# Antibody swaps against an Endozoicomonas HPt domain-containing protein

The target was an HPt domain-containing protein from Endozoicomonas.

Target sequence: MLDLTNLQQITDGNRAMLNSLLSEFVRTTDSDLKDLANAVSSQQKDLITRLSHRIKGAASIVGASELAELTGELETKGKQAHPDDSSELLNKIIDCYNDVSKEIDLYK

Starting antibody Fv, numbered sequentially along each chain: VH: DVQLKQSGPGLVQPSQSLSITCTVSGFSLTDFRIHWVRQSPGKGLEWLGVISNIGRTKYNAAFISRLTISKDNSKSQVFFKMNSLQANDTGIYYCGRGDEYTSEIYWGQGTSVTVSS VL: DIQMTQTTSSLSASLGDRVTISCRASQDILNYLNWYQQKPDGTVKLLIYYASRLASGVPSRFSGSGSGTDYSLTISNLEQEDIATYFCQQDVNYPWTFGGGTKLEIK

Structure prediction before any mutation:
């Protein structure tokens, strides 16, 4: 589910700017998710935390609240002294992002 | 320069399908999304769906079970097909192009559809 | 879905008058509100977008105002060519939704 309210307020009716911000979100999040998947498979705790935090922040700005929630959960796991396997949560994040990306395509 | 020209039958029997072709000129379907809207006496103006520049679709939930929008970029054509028409589907059907910079919509001339009972 | 309401379904006025047509949304639409003119022959034309911005080629006697859930179209100095039905429409979210229309007649 995508709630564009924040971006619509920031861009104040400039639809070209709104679409540019959505495109930048997709471009950067595609890259960050590839890096996050590698960090999860390599159990790189600090990198998992940093990438999850970055994706969470970007997701919050574009109004992808479920994606922000899931990446916030993964960020918290990365800070734990004894983190569990993160593969299942990563798969949920990827599935959620794919749905968000599909919804963004409707605005192009 | 921007034009959307619509074709399709004006009279449809109940339970039959409606097919409308929207042929565009003055712009590329790879750059703009195309919306479909109808106007009926019972429900006024209703948004039916959209096809994006890359071919993704979204439909109004009331029509999703019987509506298909597709396109052929090389022919500059967008195809609208709605199945199982009933009398309350009588109305005028429009295709329209959104403008990313001004929110302007360029409309086709409309296709008047009568579903006889 | 966001409901758009135009409580006045028809309106009669004299040439030269100023008229105002109201539109209410069921939730804040962030000024993503368009006004359309539909002539008797079925031709549809955008008049106002983003609540108050005048579309290309539209006379300055048309203006839009409002914010949040309450919006208005004002037509000053009515002319014969303004005989039409006027619709508001939100494009903040899919599905796009339209008001029921206000038919303007000139006495």
């Amino acid at each position: 589910m995508l709630d564009l309210t924040n971006l619509q307020q920031i861009t104040d009716g400039n639809r070209a700017m709104l679409n540019s911000l959505l495109s930048e979100f997709v471009r950067t999040t595609d890259s960050d998710l590839k890096d996050l998947a590698n960090a999860v498979s390599s159990q790189q705790k600090d990198l998992i935390t940093r990438l999850s935090h970055r994706i969470k922040g970007a997701a919050s700005i574009v109004g992808a609240s479920e994606l922000a929630e899931l990446t916030g959960e993964l960020e918290t796991k990365g800070k734990q002294a004894h983190p569990d396997d993160s593969s299942e949560l990563l798969n949920k994040i990827i599935d959620c992002y794919n749905d968000v990306s599909k919804e963004i395509d409707l605005y192009k | 320069d921007v034009q959307l020209k619509q074709s399709g039958p004006g009279l449809v029997q109940p339970s039959q399908s409606l097919s409308i072709t929207c042929t565009v000129s003055g712009f590329s379907l790879t750059d703009f999304r195309i919306h479909w809207v109808r106007q009926s006496p019972g429900k006024g103006l209703e948004w039916l769906g959209v096809i994006s520049n890359i071919g993704r679709t979204k439909y109004n939930a009331a029509f999703i079970s019987r509506l298909t929008i597709s396109k052929d970029n090389s022919k500059s054509q967008v195809f609208f097909k709605m199945n199982s028409l009933q009398a309350n589907d009588t109305g005028i059907y429009y295709c329209g192009r959104g403008d990313e910079y001004t929110s302007e919509i360029y409309w086709g001339q409309g296709t008047s559809v009568t579903v006889s009972s | 879905d966001i409901q758009m309401t135009q409580t006045t379904s028809s309106l009669s006025a004299s040439l030269g008058d100023r008229v105002t047509i109201s539109c209410r949304a069921s939730q804040d639409i962030l000024n993503y509100l368009n006004w359309y003119q539909q002539k008797p022959d079925g031709t549809v034309k955008l008049l106002i977008y983003y609540a108050s911005r005048l579309a290309s080629g539209v006379p300055s006697r048309f203006s839009g105002s409002g914010s949040g859930t309450d919006y208005s179209l004002t037509i000053s100095n009515l002319e014969q060519e303004d005989i039409a039905t006027y619709f508001c429409q939100q494009d903040v979210n899919y599905p796009w939704t339209f008001g029921g229309g206000t038919k303007l007649e000139i006495k």

All structures and effects on binding described here were computed, and none was tested experimentally.

## Heavy R56W and light L30Y

For heavy R56W with light L30Y, the model expected binding to fall sharply. Heavy R56 had rested against target K102 and D105, and light L30 against target T5 and Q9. With aromatic rings at both sites, the candidate could not be placed reliably on the target. Added bulk or the loss of a positive charge near D105 may have been responsible, but the swaps could not be separated.

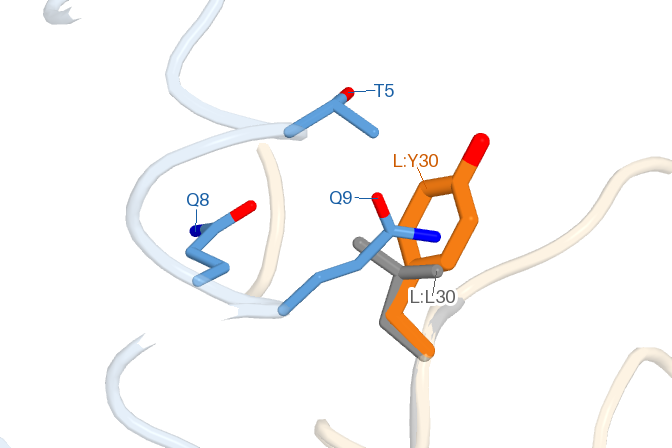
Light L30Y overlaid on the parent pose near target T5, Q8 and Q9, with the old side chain gray, the new one orange and target residues blue. Throughout, dashed lines are the polar contacts of just the one model drawn; some don't hold up in repeat predictions, and the text doesn't count them.

## Heavy E100L

Heavy E100L, compared with the parent sequence, was predicted to reduce affinity greatly. The glutamate in CDR-H3 had only grazed target R15, A16 and N19, yet leucine left no dependable pose. Such light contact did not explain the loss. The negative charge may have been useful near R15, or the residue may have supported the loop's shape.

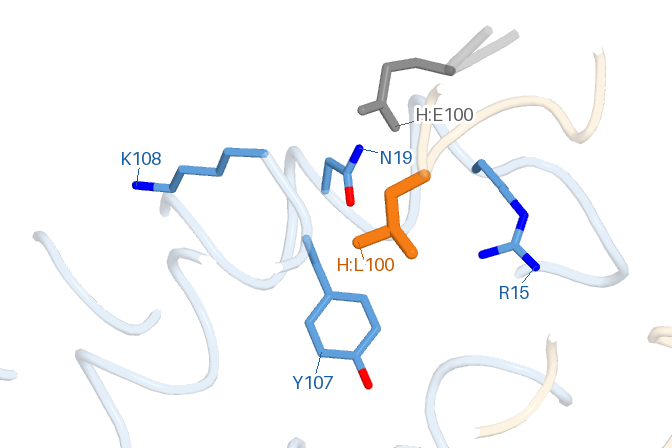
Heavy E100L overlaid on the parent pose near target R15, N19, Y107 and K108.

## Heavy I54V and light V92A

Modeling heavy I54V with light V92A suggested much poorer binding. Heavy I54 had leaned on target D105, while light V92 had hydrogen-bonded through its backbone to target Q8. Both swaps shortened a hydrophobic side chain, and the candidate's position became uncertain. Alanine retains the same backbone groups, so any harm to the Q8 bond would probably have been indirect.

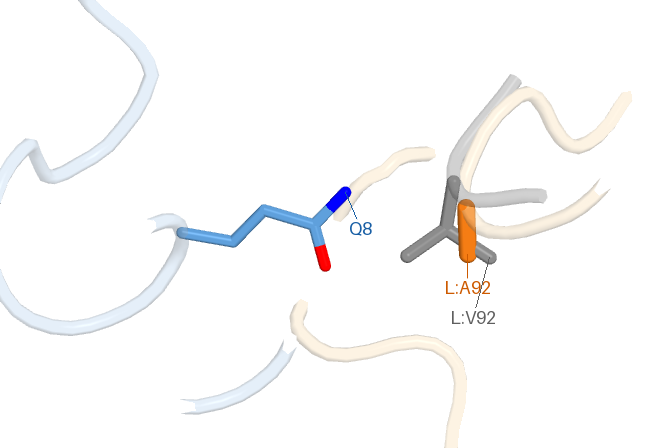
Light V92A overlaid on the parent pose beside target Q8.

## Light Y50M

With light Y50M, predicted binding dropped steeply. The CDR-L2 tyrosine had lain against the target loop at D12 and G13, hydrogen-bonding to D12 and to the G13 backbone. Methionine offered neither a flat ring nor a hydroxyl, and no convincing complex emerged. This polar loop appeared to need a partner that could both cover it and hydrogen-bond to it.

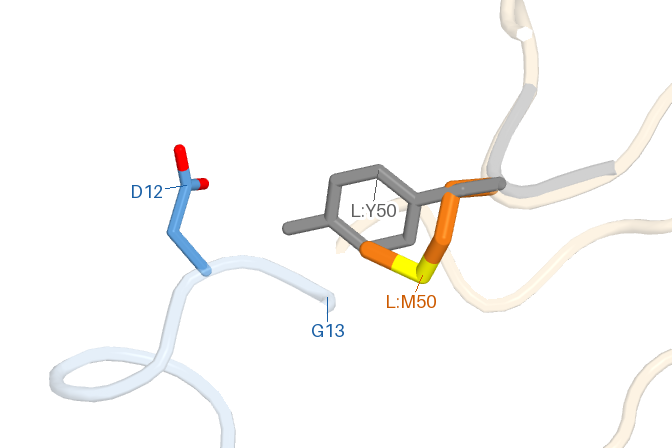
Light Y50M overlaid on the parent pose beside target D12 and G13.

## Heavy E100I and light L30D

Heavy E100I with light L30D was predicted to weaken affinity severely. The candidate replaced the acid near target R15 with a hydrophobic residue and put a charge where leucine had touched target T5 and Q9. It found no trustworthy pose. The result echoed heavy E100L, although light L30D could also have contributed.

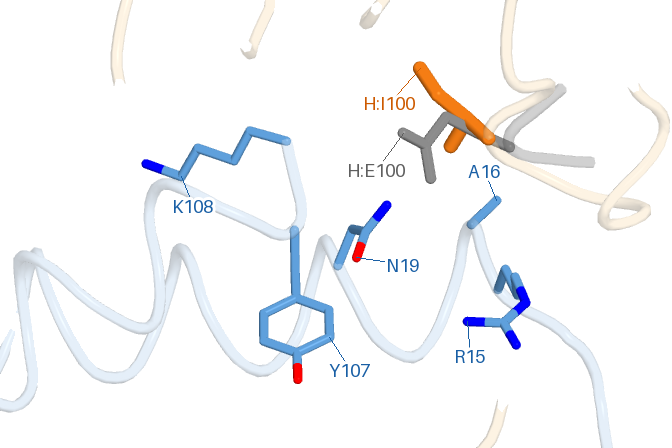
Heavy E100I overlaid on the parent pose near target R15, A16 and N19.

## Heavy I54V and light R53K

Modeling heavy I54V with light R53K suggested better binding, and this candidate became the parent sequence. Valine kept the contact with target D105, whereas lysine gave up the arginine's hydrogen bond to the target D12 backbone and made no lasting contact.

The gains appeared in CDR-H2. Heavy S52 bonded to the target D105 backbone and settled against L106, and heavy N53 formed a backbone-to-backbone hydrogen bond with target K108. The smaller valine may have let this loop sit closer, though neither swap was tested alone. Its acceptance here suggested that the earlier loss with heavy I54V involved light V92A or that particular pairing.

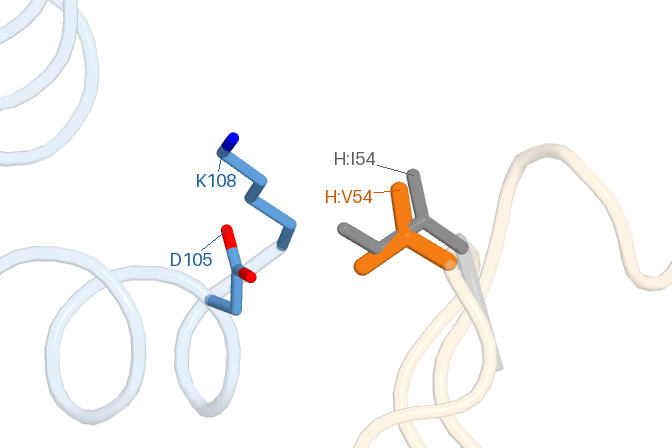
Heavy I54V beside target D105 and K108.

## Heavy E100Y

For heavy E100Y, the model expected binding to fall. In the new parent, the backbone of heavy E100 had hydrogen-bonded to target N19. Tyrosine lay against target A16 and N19 but lost that bond, and heavy R56 slipped off target L106. The extra packing apparently did not compensate for disturbing the loop or removing its acid.

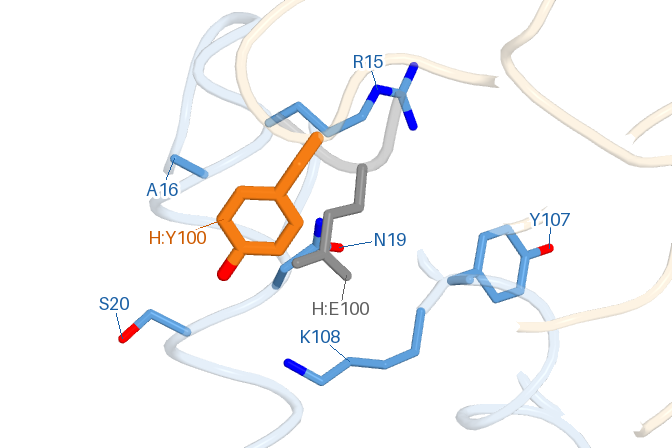
Heavy E100Y near target R15, A16 and N19.

## Heavy Y101F

Heavy Y101F was predicted to cut affinity far below that of the parent sequence. The tyrosine had rested on target A16, and removing just its hydroxyl left the binding mode unresolved. No hydrogen bond from that hydroxyl to the target had been seen, so the contacts did not explain the size of the loss.

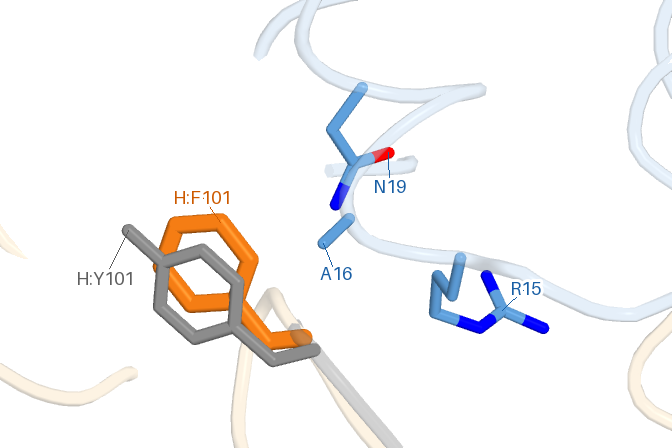
Heavy Y101F near target R15, A16 and N19.

## Heavy Y101W

Modeling heavy Y101W suggested far weaker binding. Tryptophan still touched target A16, but heavy R56 lost its contact with target L106, perhaps reflecting a shift of the whole binder. Together with the phenylalanine result, this implied that an aromatic ring was not enough, and that tyrosine's particular shape and polarity mattered.

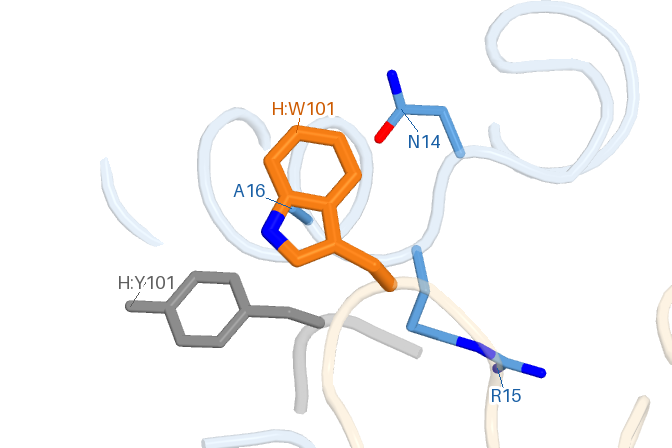
Heavy Y101W near target N14, R15 and A16.

## Heavy K58F and light D91H

For heavy K58F with light D91H, the model expected a large fall in binding. Heavy K58 had touched target L106, and light D91 had formed a salt bridge with target R15. The candidate had no credible pose. Histidine could not supply the negative charge for that bridge, a plausible cause, but crowding by phenylalanine remained possible too.

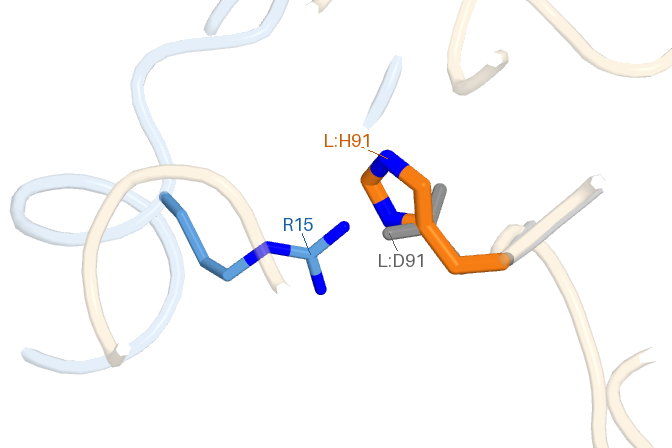
Light D91H overlaid on the parent pose beside target R15.

## Heavy R33N

Heavy R33N, compared with the parent sequence, was predicted to reduce affinity. The CDR-H1 arginine had hydrogen-bonded to the target Y107 backbone and lain along Y107 and K108. The shorter asparagine bonded to the K108 backbone instead, while heavy S52 and N53 lost their hold on target D105, L106 and K108. Arginine's reach seemed to help align the heavy chain with the end of the target sequence.

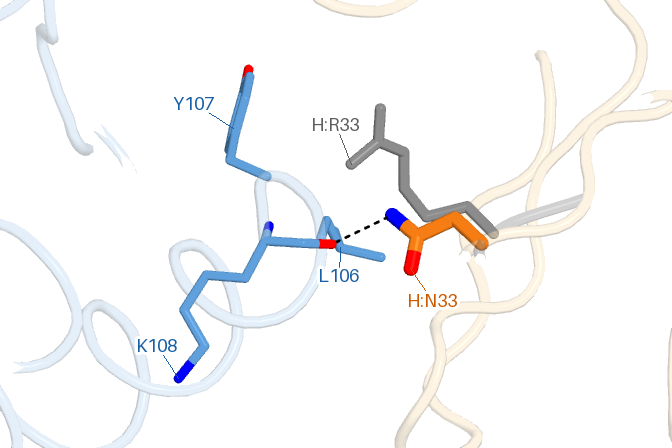
Heavy R33N near target L106, Y107 and K108.

## Heavy R33N and heavy E100F

Modeling heavy R33N with heavy E100F suggested much poorer binding. Asparagine now bonded to the target L106 backbone rather than Y107, and phenylalanine touched target A16 without keeping the bond to N19. The hydrogen bonds from heavy S52 and N53 disappeared, as did the contact of heavy R56 with target L106. The loss exceeded that of heavy R33N alone, suggesting an added cost from replacing the glutamate.

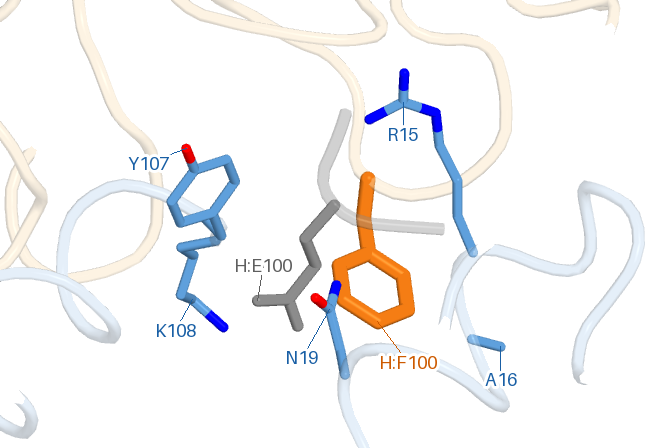
Heavy E100F near target R15, A16 and N19.

## Heavy V54Y

With heavy V54Y, predicted binding declined. Tyrosine still met target D105, and heavy R33 gained a bond to the target K108 backbone. However, heavy S52 and N53 lost the contacts that had appeared alongside valine. The large ring may have held CDR-H2 away from the target's backbone, consistent with a preference for a compact residue here.

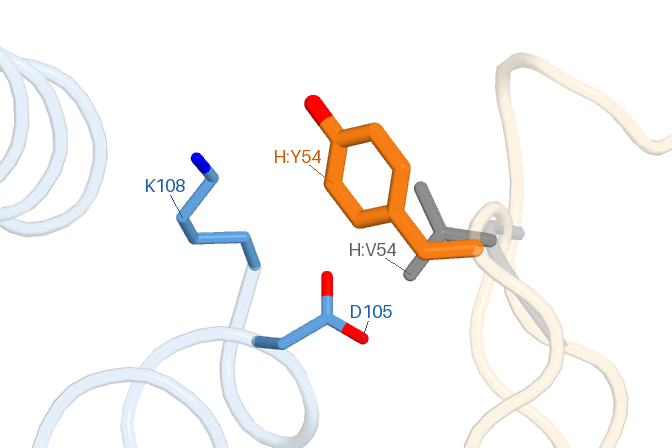
Heavy V54Y beside target D105 and K108.

## Heavy K58G

Heavy K58G was predicted to enhance affinity, and it was carried into the parent sequence. Lysine had pressed against target L106, which glycine only brushed. Heavy S52 also lost its packing on L106, but heavy V54 gained contact with target K108. Removing a long, charged side chain may have relieved crowding or let CDR-H2 settle differently, although the contacts alone did not establish why.

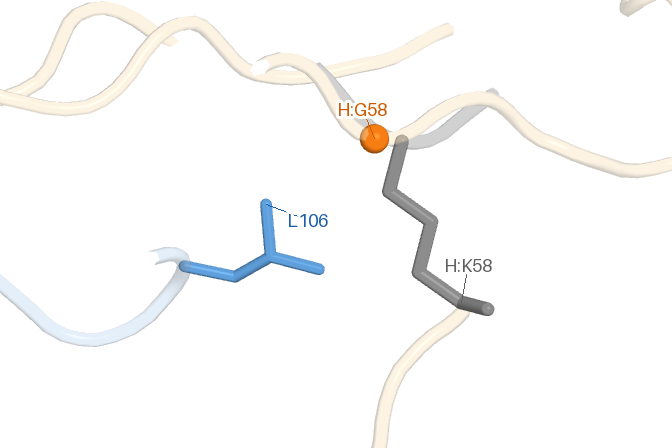
Heavy K58G beside target L106.

## Heavy R33W and heavy S103Y

Modeling heavy R33W with heavy S103Y suggested a major loss of binding. Heavy R33 had bonded to the target Y107 backbone and touched K108, while heavy S103 had hydrogen-bonded to target R15. With large rings replacing both polar residues, no reliable pose remained. Either swap could have broken a hydrogen bond or crowded the interface.

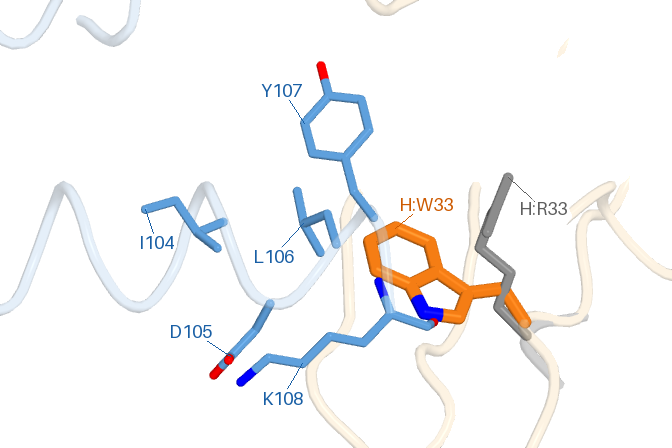
Heavy R33W overlaid on the parent pose near target L106, Y107 and K108.

## Heavy S52F and heavy R56H

For heavy S52F with heavy R56H, the model expected binding to fall steeply. Heavy S52 had bonded to the target D105 backbone. Heavy R56 had spanned target K102, D105 and L106, forming a salt bridge with D105 despite the like charge of K102 nearby. The candidate could not be positioned with confidence. Phenylalanine lacked serine's hydroxyl, and histidine lacked arginine's reach and dependable charge, so either may have been costly.

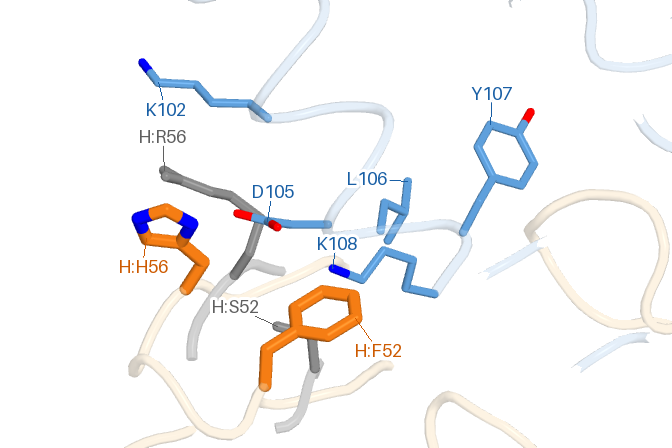
Heavy S52F and heavy R56H near target K102, D105, L106, Y107 and K108.

## The resulting design and the target's preferences

The best design carried heavy I54V, heavy K58G and light R53K. It was predicted to bind far better than the starting antibody, with moderate confidence in the modeled interface.

Final sequence: VH: DVQLKQSGPGLVQPSQSLSITCTVSGFSLTDFRIHWVRQSPGKGLEWLGVISNVGRTGYNAAFISRLTISKDNSKSQVFFKMNSLQANDTGIYYCGRGDEYTSEIYWGQGTSVTVSS VL: DIQMTQTTSSLSASLGDRVTISCRASQDILNYLNWYQQKPDGTVKLLIYYASKLASGVPSRFSGSGSGTDYSLTISNLEQEDIATYFCQQDVNYPWTFGGGTKLEIK

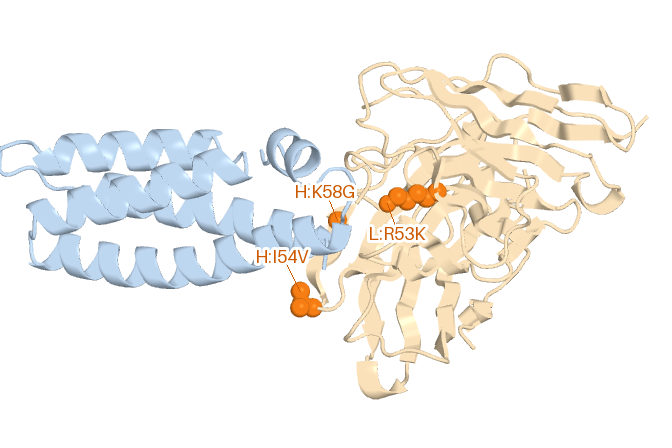
The final complex, with the target pale blue, the binder pale orange and side chains differing from the start as orange spheres.

Around target Q8 to A16, the predictions favored tyrosine at light 50 for the D12 and G13 loop, and tyrosine at heavy 101 against A16. Target R15 was held by an acid at light 91, a small hydroxyl residue at heavy 103 and the ring of light Y32. Light L30 and V92 covered target T5, Q8 and Q9. Heavy 100 was best left as glutamate, despite its sparse contacts.

Along target K102 to K108, the predictions favored close backbone hydrogen bonding from heavy R33, S52 and N53, with heavy R56 pairing with D105 and light Y94 covering L106 and Y107. Small residues suited the nearby positions, namely valine at heavy 54 and glycine at heavy 58. Evidence was firmest from single swaps, at heavy 33, 54, 58, 100 and 101 and light 50; other preferences rested on paired swaps or contacts alone.

Overall, the predictions favored keeping the polar anchors and giving CDR-H2 room, while avoiding new aromatic bulk, hydrophobic replacements for heavy E100, and even conservative changes to heavy Y101.